Changes to a nanobody designed against a Desulfurella DUF1844 protein

The target was the DUF1844 domain-containing protein from Desulfurella: MTFEEFILSVAGGAYVQLGIVEDPFDNTKKIDLDMAKASIELLEMLKEKTKNNLTKDEQDLIDSIIYDLNEKYNEKQNKQVRQ

The starting nanobody, numbered sequentially along its chain, was: QVQLQESGGGLVQAGGSLTLSCAVSGLSLSGYEVGWFRQAPGKEREFVAAIEPILDPTYYTDSVKGRFTISRDNAKNTVFLQMNSLKPEDTAVYYCAAARRFYDDDYSDADGYKYWGQGTQVTVSS

This is the structural model for those sequences.
Amino acid sequence: MTFEEFILSVAGGAYVQLGIVEDPFDNTKKIDLDMAKASIELLEMLKEKTKNNLTKDEQDLIDSIIYDLNEKYNEKQNKQVRQ
Amino acid sequence: QVQLQESGGGLVQAGGSLTLSCAVSGLSLSGYEVGWFRQAPGKEREFVAAIEPILDPTYYTDSVKGRFTISRDNAKNTVFLQMNSLKPEDTAVYYCAAARRFYDDDYSDADGYKYWGQGTQVTVSS
Repeated sequence: MTFEEFILSVAGGAYVQLGIVEDPFDNTKKIDLDMAKASIELLEMLKEKTKNNLTKDEQDLIDSIIYDLNEKYNEKQNKQVRQ
Repeated sequence: QVQLQESGGGLVQAGGSLTLSCAVSGLSLSGYEVGWFRQAPGKEREFVAAIEPILDPTYYTDSVKGRFTISRDNAKNTVFLQMNSLKPEDTAVYYCAAARRFYDDDYSDADGYKYWGQGTQVTVSS
């Protein structure tokens, strides 16, 4: 398992927990913001622990994923607060 | 540097099949959205198909649904476009393109793709 494969796996879980993509095991969309946030925090921890040990492409990948996940998390959080 | 190289184009009879390949160097495709676009003479470049990173959902323009299949082989760092039941109106130069983005609704907008191949000619004779 490469670093990229692992990061993409964690990110996939977060996208499912944000309701962006169907859960591949039960084909449902549901939102679990607490679990999504935990997955984002895991990626942020991995980014810090791997600081200065990533290739440029690996660094670009984890930075881009964290940015996109935070953006989508904030959008989903705002929609739930507005009920 | 990043390079995308299409191959597999050529001349084929209507009803025939071709498989296009987009081989990539300088980046790992597993984290990229990849799209296929085509441009016929005198026409604007149009969207054909896209595959998203992560869980690999696919999208197609209506005129190719059921005939074309996009797929990804991350071990080969290559994206494929299987084209079946080809028609003369499929005649075009086909381009692959890549973007670092995730589940973006604008997958059909060519302006969103940063990296482009040189193109491969597909000619379908009647």

All structures and effects described here came from computation, and none was measured by experiment.

The first candidate changed phenylalanine 102 to asparagine in CDR3 and was predicted to destabilize the complex severely. The ring had lain against target Tyr15, Ser64, Ile65 and Asp68, with its backbone hydrogen-bonded to Lys72. With asparagine, no reliable binding mode emerged, suggesting that a small amide could not replace this broad nonpolar surface.

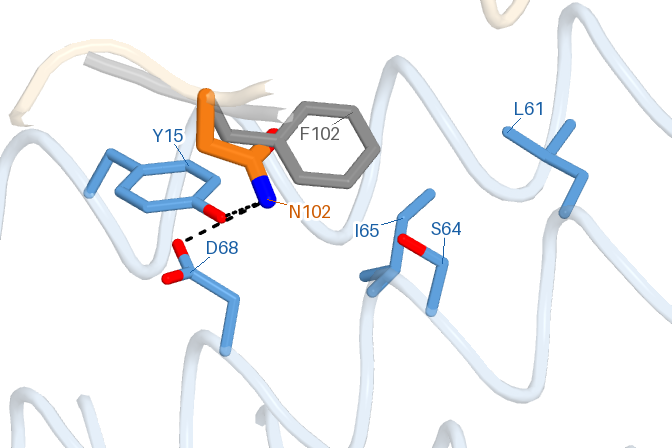
Phenylalanine 102 to asparagine near target Tyr15, Ser64, Ile65 and Asp68, with the old side chain gray, the new one orange and target residues blue. Throughout, dashed lines are the polar contacts of just the one model drawn; the text follows the consensus of the predictions, so the two can differ.

Changing arginine 100 to lysine, also in CDR3, was expected to reduce affinity greatly. Arginine had formed salt bridges with target Asp57 and Asp60, hydrogen-bonded to the Asp57 backbone and rested against Leu61 and Ser64. Lysine made only a hydrogen bond to Ser64, and binder Ser28 and Tyr32 lost their bonds to target Asp57. Positive charge alone was apparently insufficient without arginine's longer reach and flat guanidinium group.

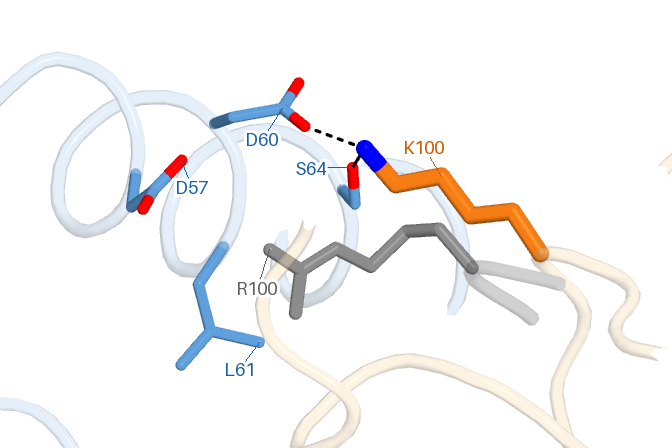
Arginine 100 to lysine, with target Asp57, Asp60, Leu61 and Ser64.

The next candidate paired serine 30 to phenylalanine in CDR1 with leucine 55 to lysine in CDR2, and predicted binding was reduced. Phenylalanine covered target Glu4, Glu5 and Leu8, extending serine's marginal contact, but lysine lay against target Gly12 and gave up leucine's hydrophobic contact with Val21. Binder Tyr32 and Arg100 also lost hydrogen bonds to target Asp57. Either change could have been responsible.

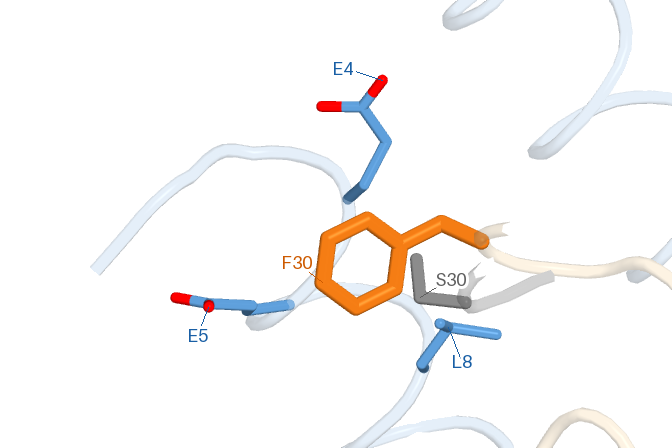
Serine 30 to phenylalanine, with target Glu4, Glu5 and Leu8.

Serine 30 to threonine was predicted to stabilize the complex. Threonine settled against target Glu4 and Leu8, which serine had only grazed, probably helped by its extra methyl group. Binder Ser28 gained packing against target Asp57, while Tyr32 and Arg100 lost their bonds to that aspartate, so those bonds appeared dispensable. This candidate became the parent sequence.

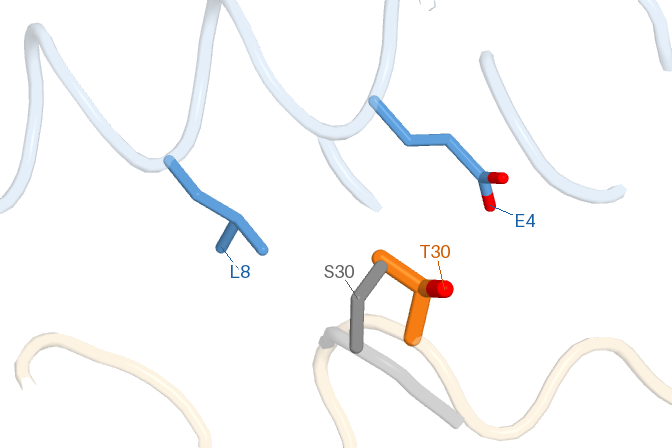
Serine 30 to threonine, with target Glu4 and Leu8.

Tyrosine 32 to tryptophan in CDR1, together with phenylalanine 102 to methionine, was predicted to be strongly deleterious. Tyrosine had only brushed target Asp60, and tryptophan found no lasting partner. Methionine kept target Ile65 and Asp68 but lost Tyr15, Leu61, Ser64 and the backbone bond to Lys72, and binder Ser28 came away from the target. A flexible chain seemed a poor substitute for the ring, although tryptophan may have contributed.

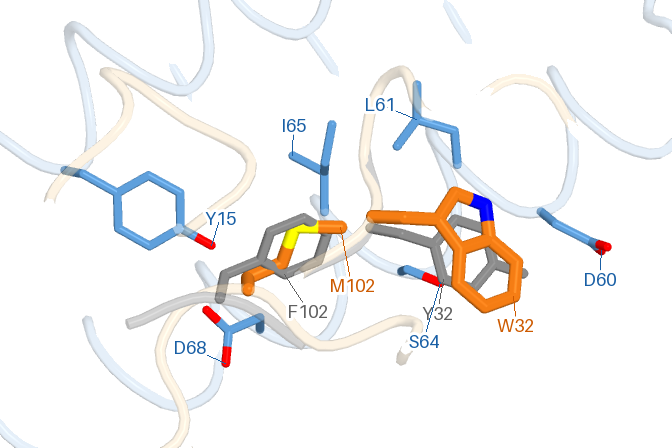
Phenylalanine 102 to methionine and tyrosine 32 to tryptophan, with target Tyr15, Asp60, Ser64, Ile65 and Asp68.

Changing threonine 30 back to serine, with aspartate 56 to leucine in CDR2, left predicted binding essentially unchanged. Serine traded packing against target Glu4 and Leu8 for a hydrogen bond to Glu4, and binder Arg100 regained its salt bridge to target Asp57. Neither side chain at binder position 56 engaged the target consistently. The exchanges may have balanced, and the parent sequence kept Thr30 and Asp56.

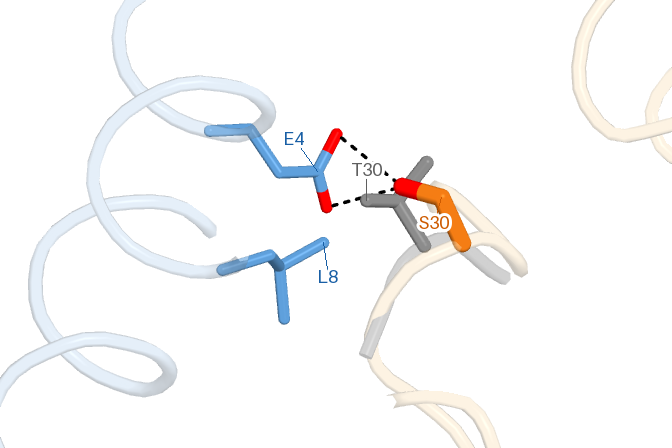
Threonine 30 to serine, with target Glu4 and Leu8.

A candidate combining proline 53 to glycine in CDR2 with phenylalanine 102 to glycine was expected to reduce affinity sharply. It could not be placed on the target with confidence. Proline had made only glancing contact with target Leu8, so losing the ring was the likelier cause, though glycine may also have loosened CDR2.

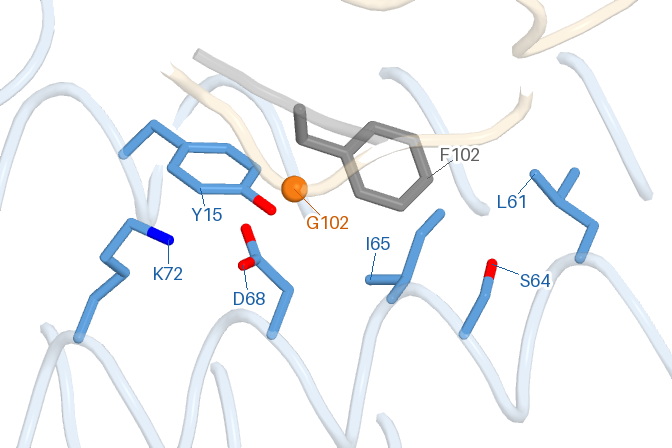
Phenylalanine 102 to glycine, with target Tyr15, Leu61, Ser64, Ile65, Asp68 and Lys72.

Alanine 99 to valine and tyrosine 103 to phenylalanine, both in CDR3, were together predicted to be beneficial. Binder position 99 had no persistent target contact before or after, and phenylalanine met the same target Tyr15, Ile20 and Val21 as tyrosine. The contacts therefore did not explain the gain. Dropping a hydroxyl beside a nonpolar patch may have helped, or valine may have steadied the loop. Both changes entered the parent sequence.

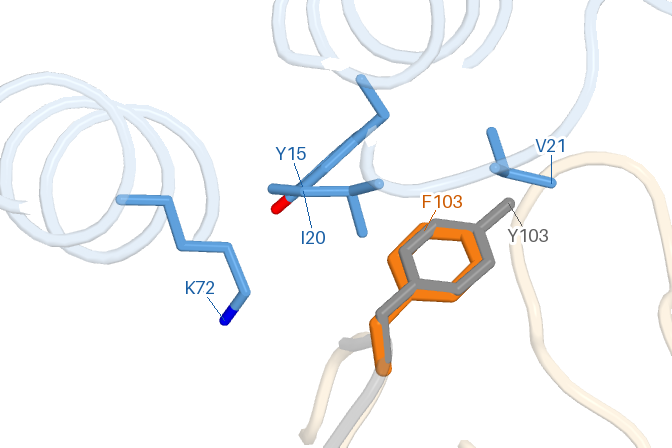
Tyrosine 103 to phenylalanine, with target Tyr15, Ile20, Val21 and Lys72.

With phenylalanine 102 to leucine and phenylalanine 103 to tyrosine, predicted binding was greatly reduced. The modelled complex became too uncertain to assign contacts. Tyrosine had already been accommodated at binder position 103, so suspicion fell on leucine, which is hydrophobic but perhaps too short to span from target Tyr15 to Asp68.

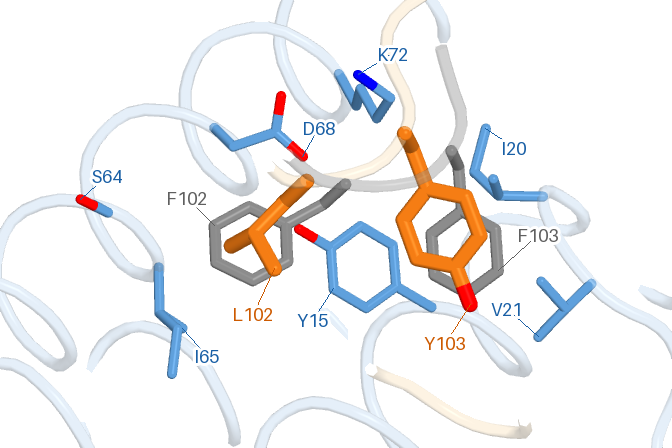
Phenylalanine 102 to leucine and phenylalanine 103 to tyrosine, with target Tyr15, Ile20, Val21, Ile65 and Asp68.

Arginine 100 to threonine was predicted to destabilize the complex substantially. The salt bridge to target Asp60 and the packing against Leu61 and Ser64 gave way to a faint contact with Ser64. Threonine evidently offered neither the length nor the charge suited to this acidic stretch of helix.

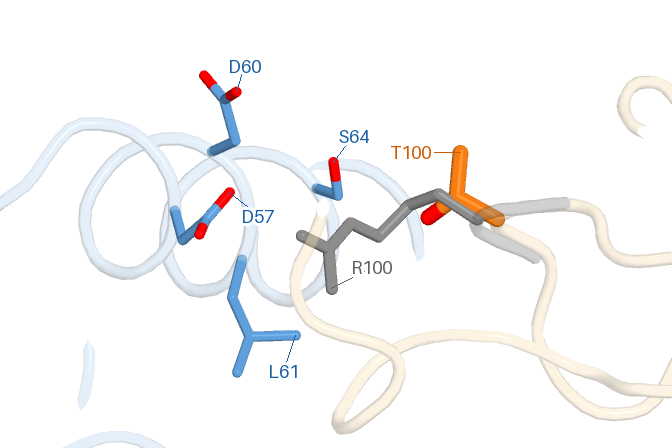
Arginine 100 to threonine, with target Asp57, Asp60, Leu61 and Ser64.

The combination of valine 34 to alanine in CDR1 and isoleucine 54 to valine in CDR2 was expected to enhance affinity. Binder position 34 had no sustained target contact in either form. Val54 kept isoleucine's contact with target Tyr15 but lost Leu8, as did binder Thr30. Lost contacts did not account for the gain, though smaller side chains may have let the loops settle more comfortably. The pair was carried forward in the parent sequence.

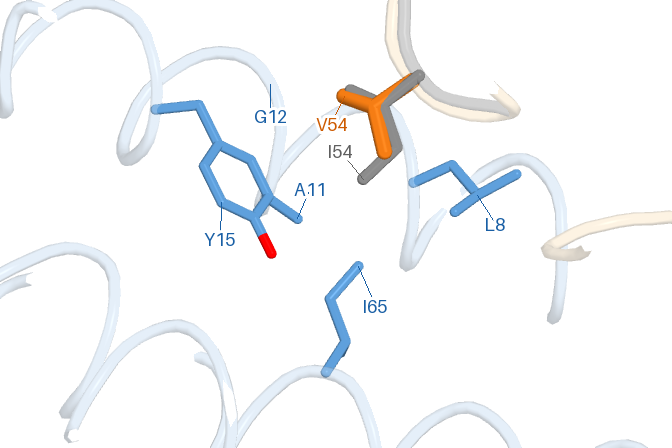
Isoleucine 54 to valine, with target Leu8, Ala11, Gly12, Tyr15 and Ile65.

Glycine 31 to methionine in CDR1, along with phenylalanine 103 to serine, was predicted to be highly deleterious. No dependable arrangement of the two proteins was found. Serine removed the ring that had covered target Tyr15, Ile20 and Val21, while methionine added bulk where glycine had just skimmed target Leu8 and Leu61. Lost hydrophobic contact and crowding were both plausible causes.

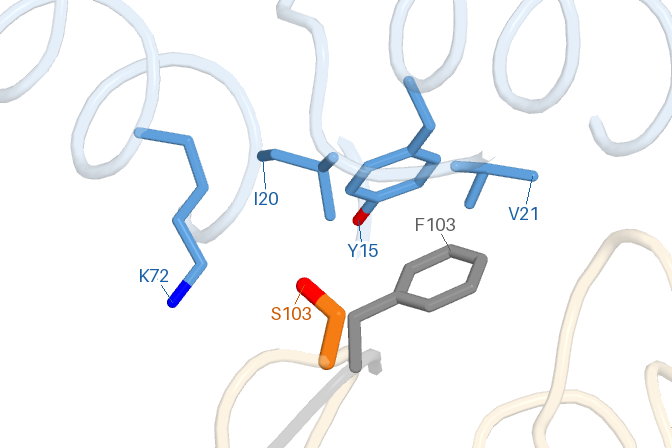
Phenylalanine 103 to serine, with target Tyr15, Ile20, Val21 and Lys72.

Two CDR1 changes, leucine 27 to tyrosine and serine 28 to isoleucine, were predicted to destabilize the complex. Serine had hydrogen-bonded to target Glu4 and, through its backbone, to Asp57, whereas isoleucine hardly reached either. Tyrosine lost leucine's slight contact with Asp57, and binder Phe102 slipped off target Tyr15. A small hydroxyl side chain probably suited these acidic neighbours better, though the two changes were not separated.

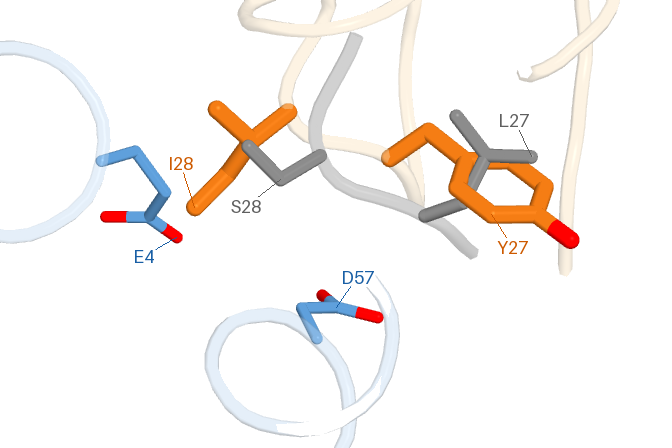
Serine 28 to isoleucine and leucine 27 to tyrosine, with target Glu4 and Asp57.

Phenylalanine 102 to glycine, this time alone, was expected to reduce affinity drastically. Only a trace of contact with target Asp68 remained at that position. Binder Ser28 also lost both hydrogen bonds, and Arg100 its salt bridge to target Asp60, suggesting that the ring held the wider interface in register.

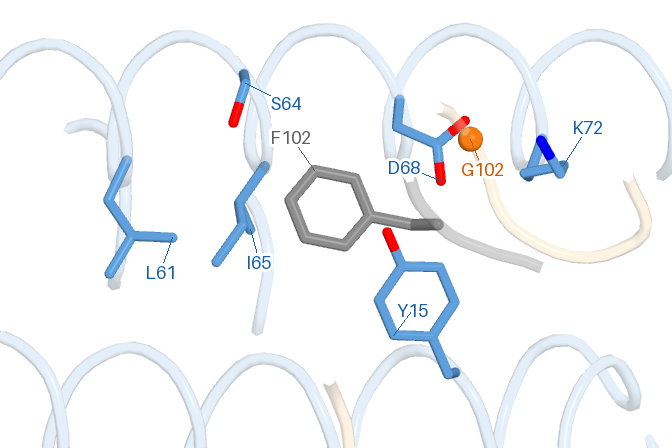
Phenylalanine 102 to glycine, with target Tyr15, Leu61, Ser64, Ile65, Asp68 and Lys72.

When a candidate changed arginine 100 to phenylalanine, predicted binding was much reduced. The ring still lay against target Leu61 and Ser64 but could not form the salt bridge to Asp60. Binder Ser28 lost its hold on target Asp57, and binder Phe102 lost target Tyr15. Bulk without charge apparently served no better than lysine's charge had.

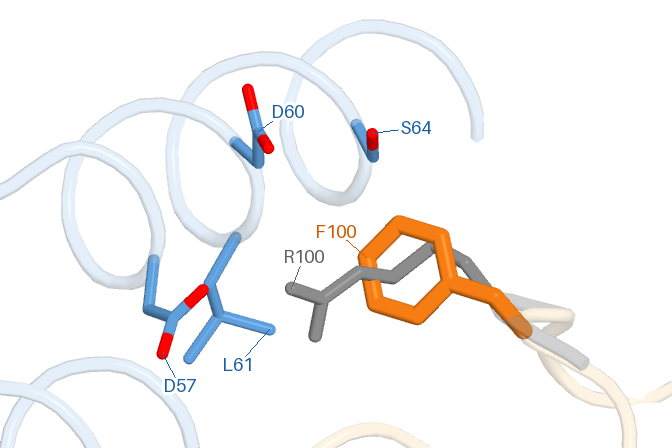
Arginine 100 to phenylalanine, with target Asp57, Asp60, Leu61 and Ser64.

Phenylalanine 102 to isoleucine with phenylalanine 103 to proline was predicted to be severely deleterious. No credible complex was obtained. Both rings that had flanked target Tyr15 were gone, and a branched side chain followed by proline may also have distorted CDR3.

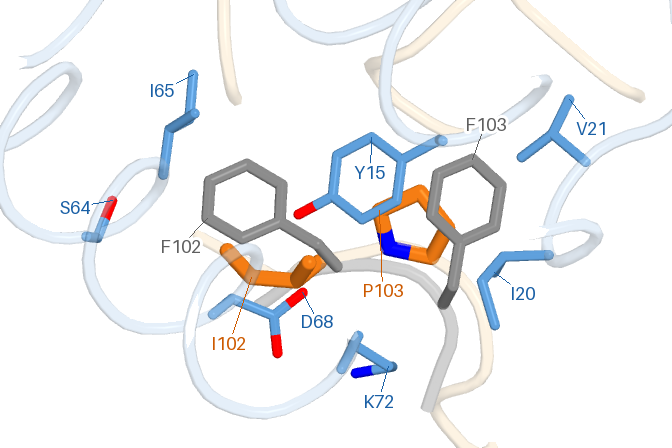
Phenylalanine 102 to isoleucine and phenylalanine 103 to proline, with target Tyr15, Ile20, Val21, Ile65 and Asp68.

The best design carried serine 30 to threonine, valine 34 to alanine, isoleucine 54 to valine, alanine 99 to valine and tyrosine 103 to phenylalanine. Its interface was modelled with confidence, and predicted binding was greatly improved over the start.

Its sequence was: QVQLQESGGGLVQAGGSLTLSCAVSGLSLTGYEAGWFRQAPGKEREFVAAIEPVLDPTYYTDSVKGRFTISRDNAKNTVFLQMNSLKPEDTAVYYCAAVRRFFDDDYSDADGYKYWGQGTQVTVSS

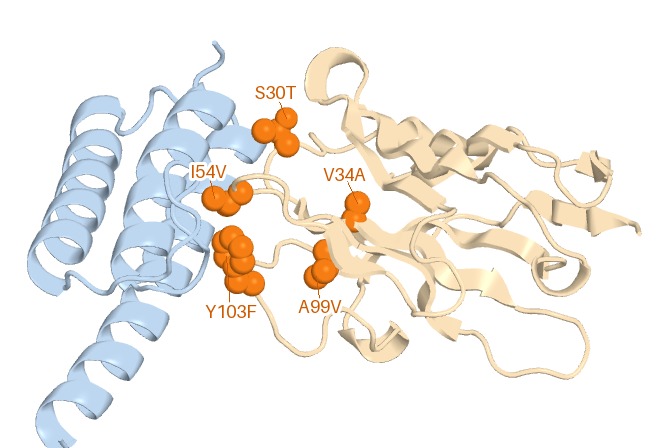
The whole final complex, with the target pale blue, the binder pale orange and side chains that differ from the start as orange spheres.

The predictions favored an interface carried mainly by CDR3. Binder position 102 called for phenylalanine, spanning target Tyr15, Leu61, Ser64, Ile65 and Asp68, with a backbone bond to Lys72. Binder position 100 called for arginine, pairing with target Asp60 while lying along Leu61 and Ser64. At binder position 103 they favored an aromatic ring over target Tyr15, Ile20 and Val21, with phenylalanine in the best design.

Around this core, the predictions favored modest side chains: binder Ser28 bonding to target Glu4 and Asp57, threonine or perhaps serine at binder position 30 beside Glu4, binder Val54 against target Tyr15, and binder Leu55 against target Gly12 and Val21. Binder Ala34 and Val99 accompanied gains without steady target contact, but neither was tested alone. The changes to avoid were replacing Arg100, even with lysine, and removing the ring at position 102. Less certainly, since they came in pairs, the predictions also disfavored losing the ring at 103, adding bulk to CDR1 and placing lysine at 55.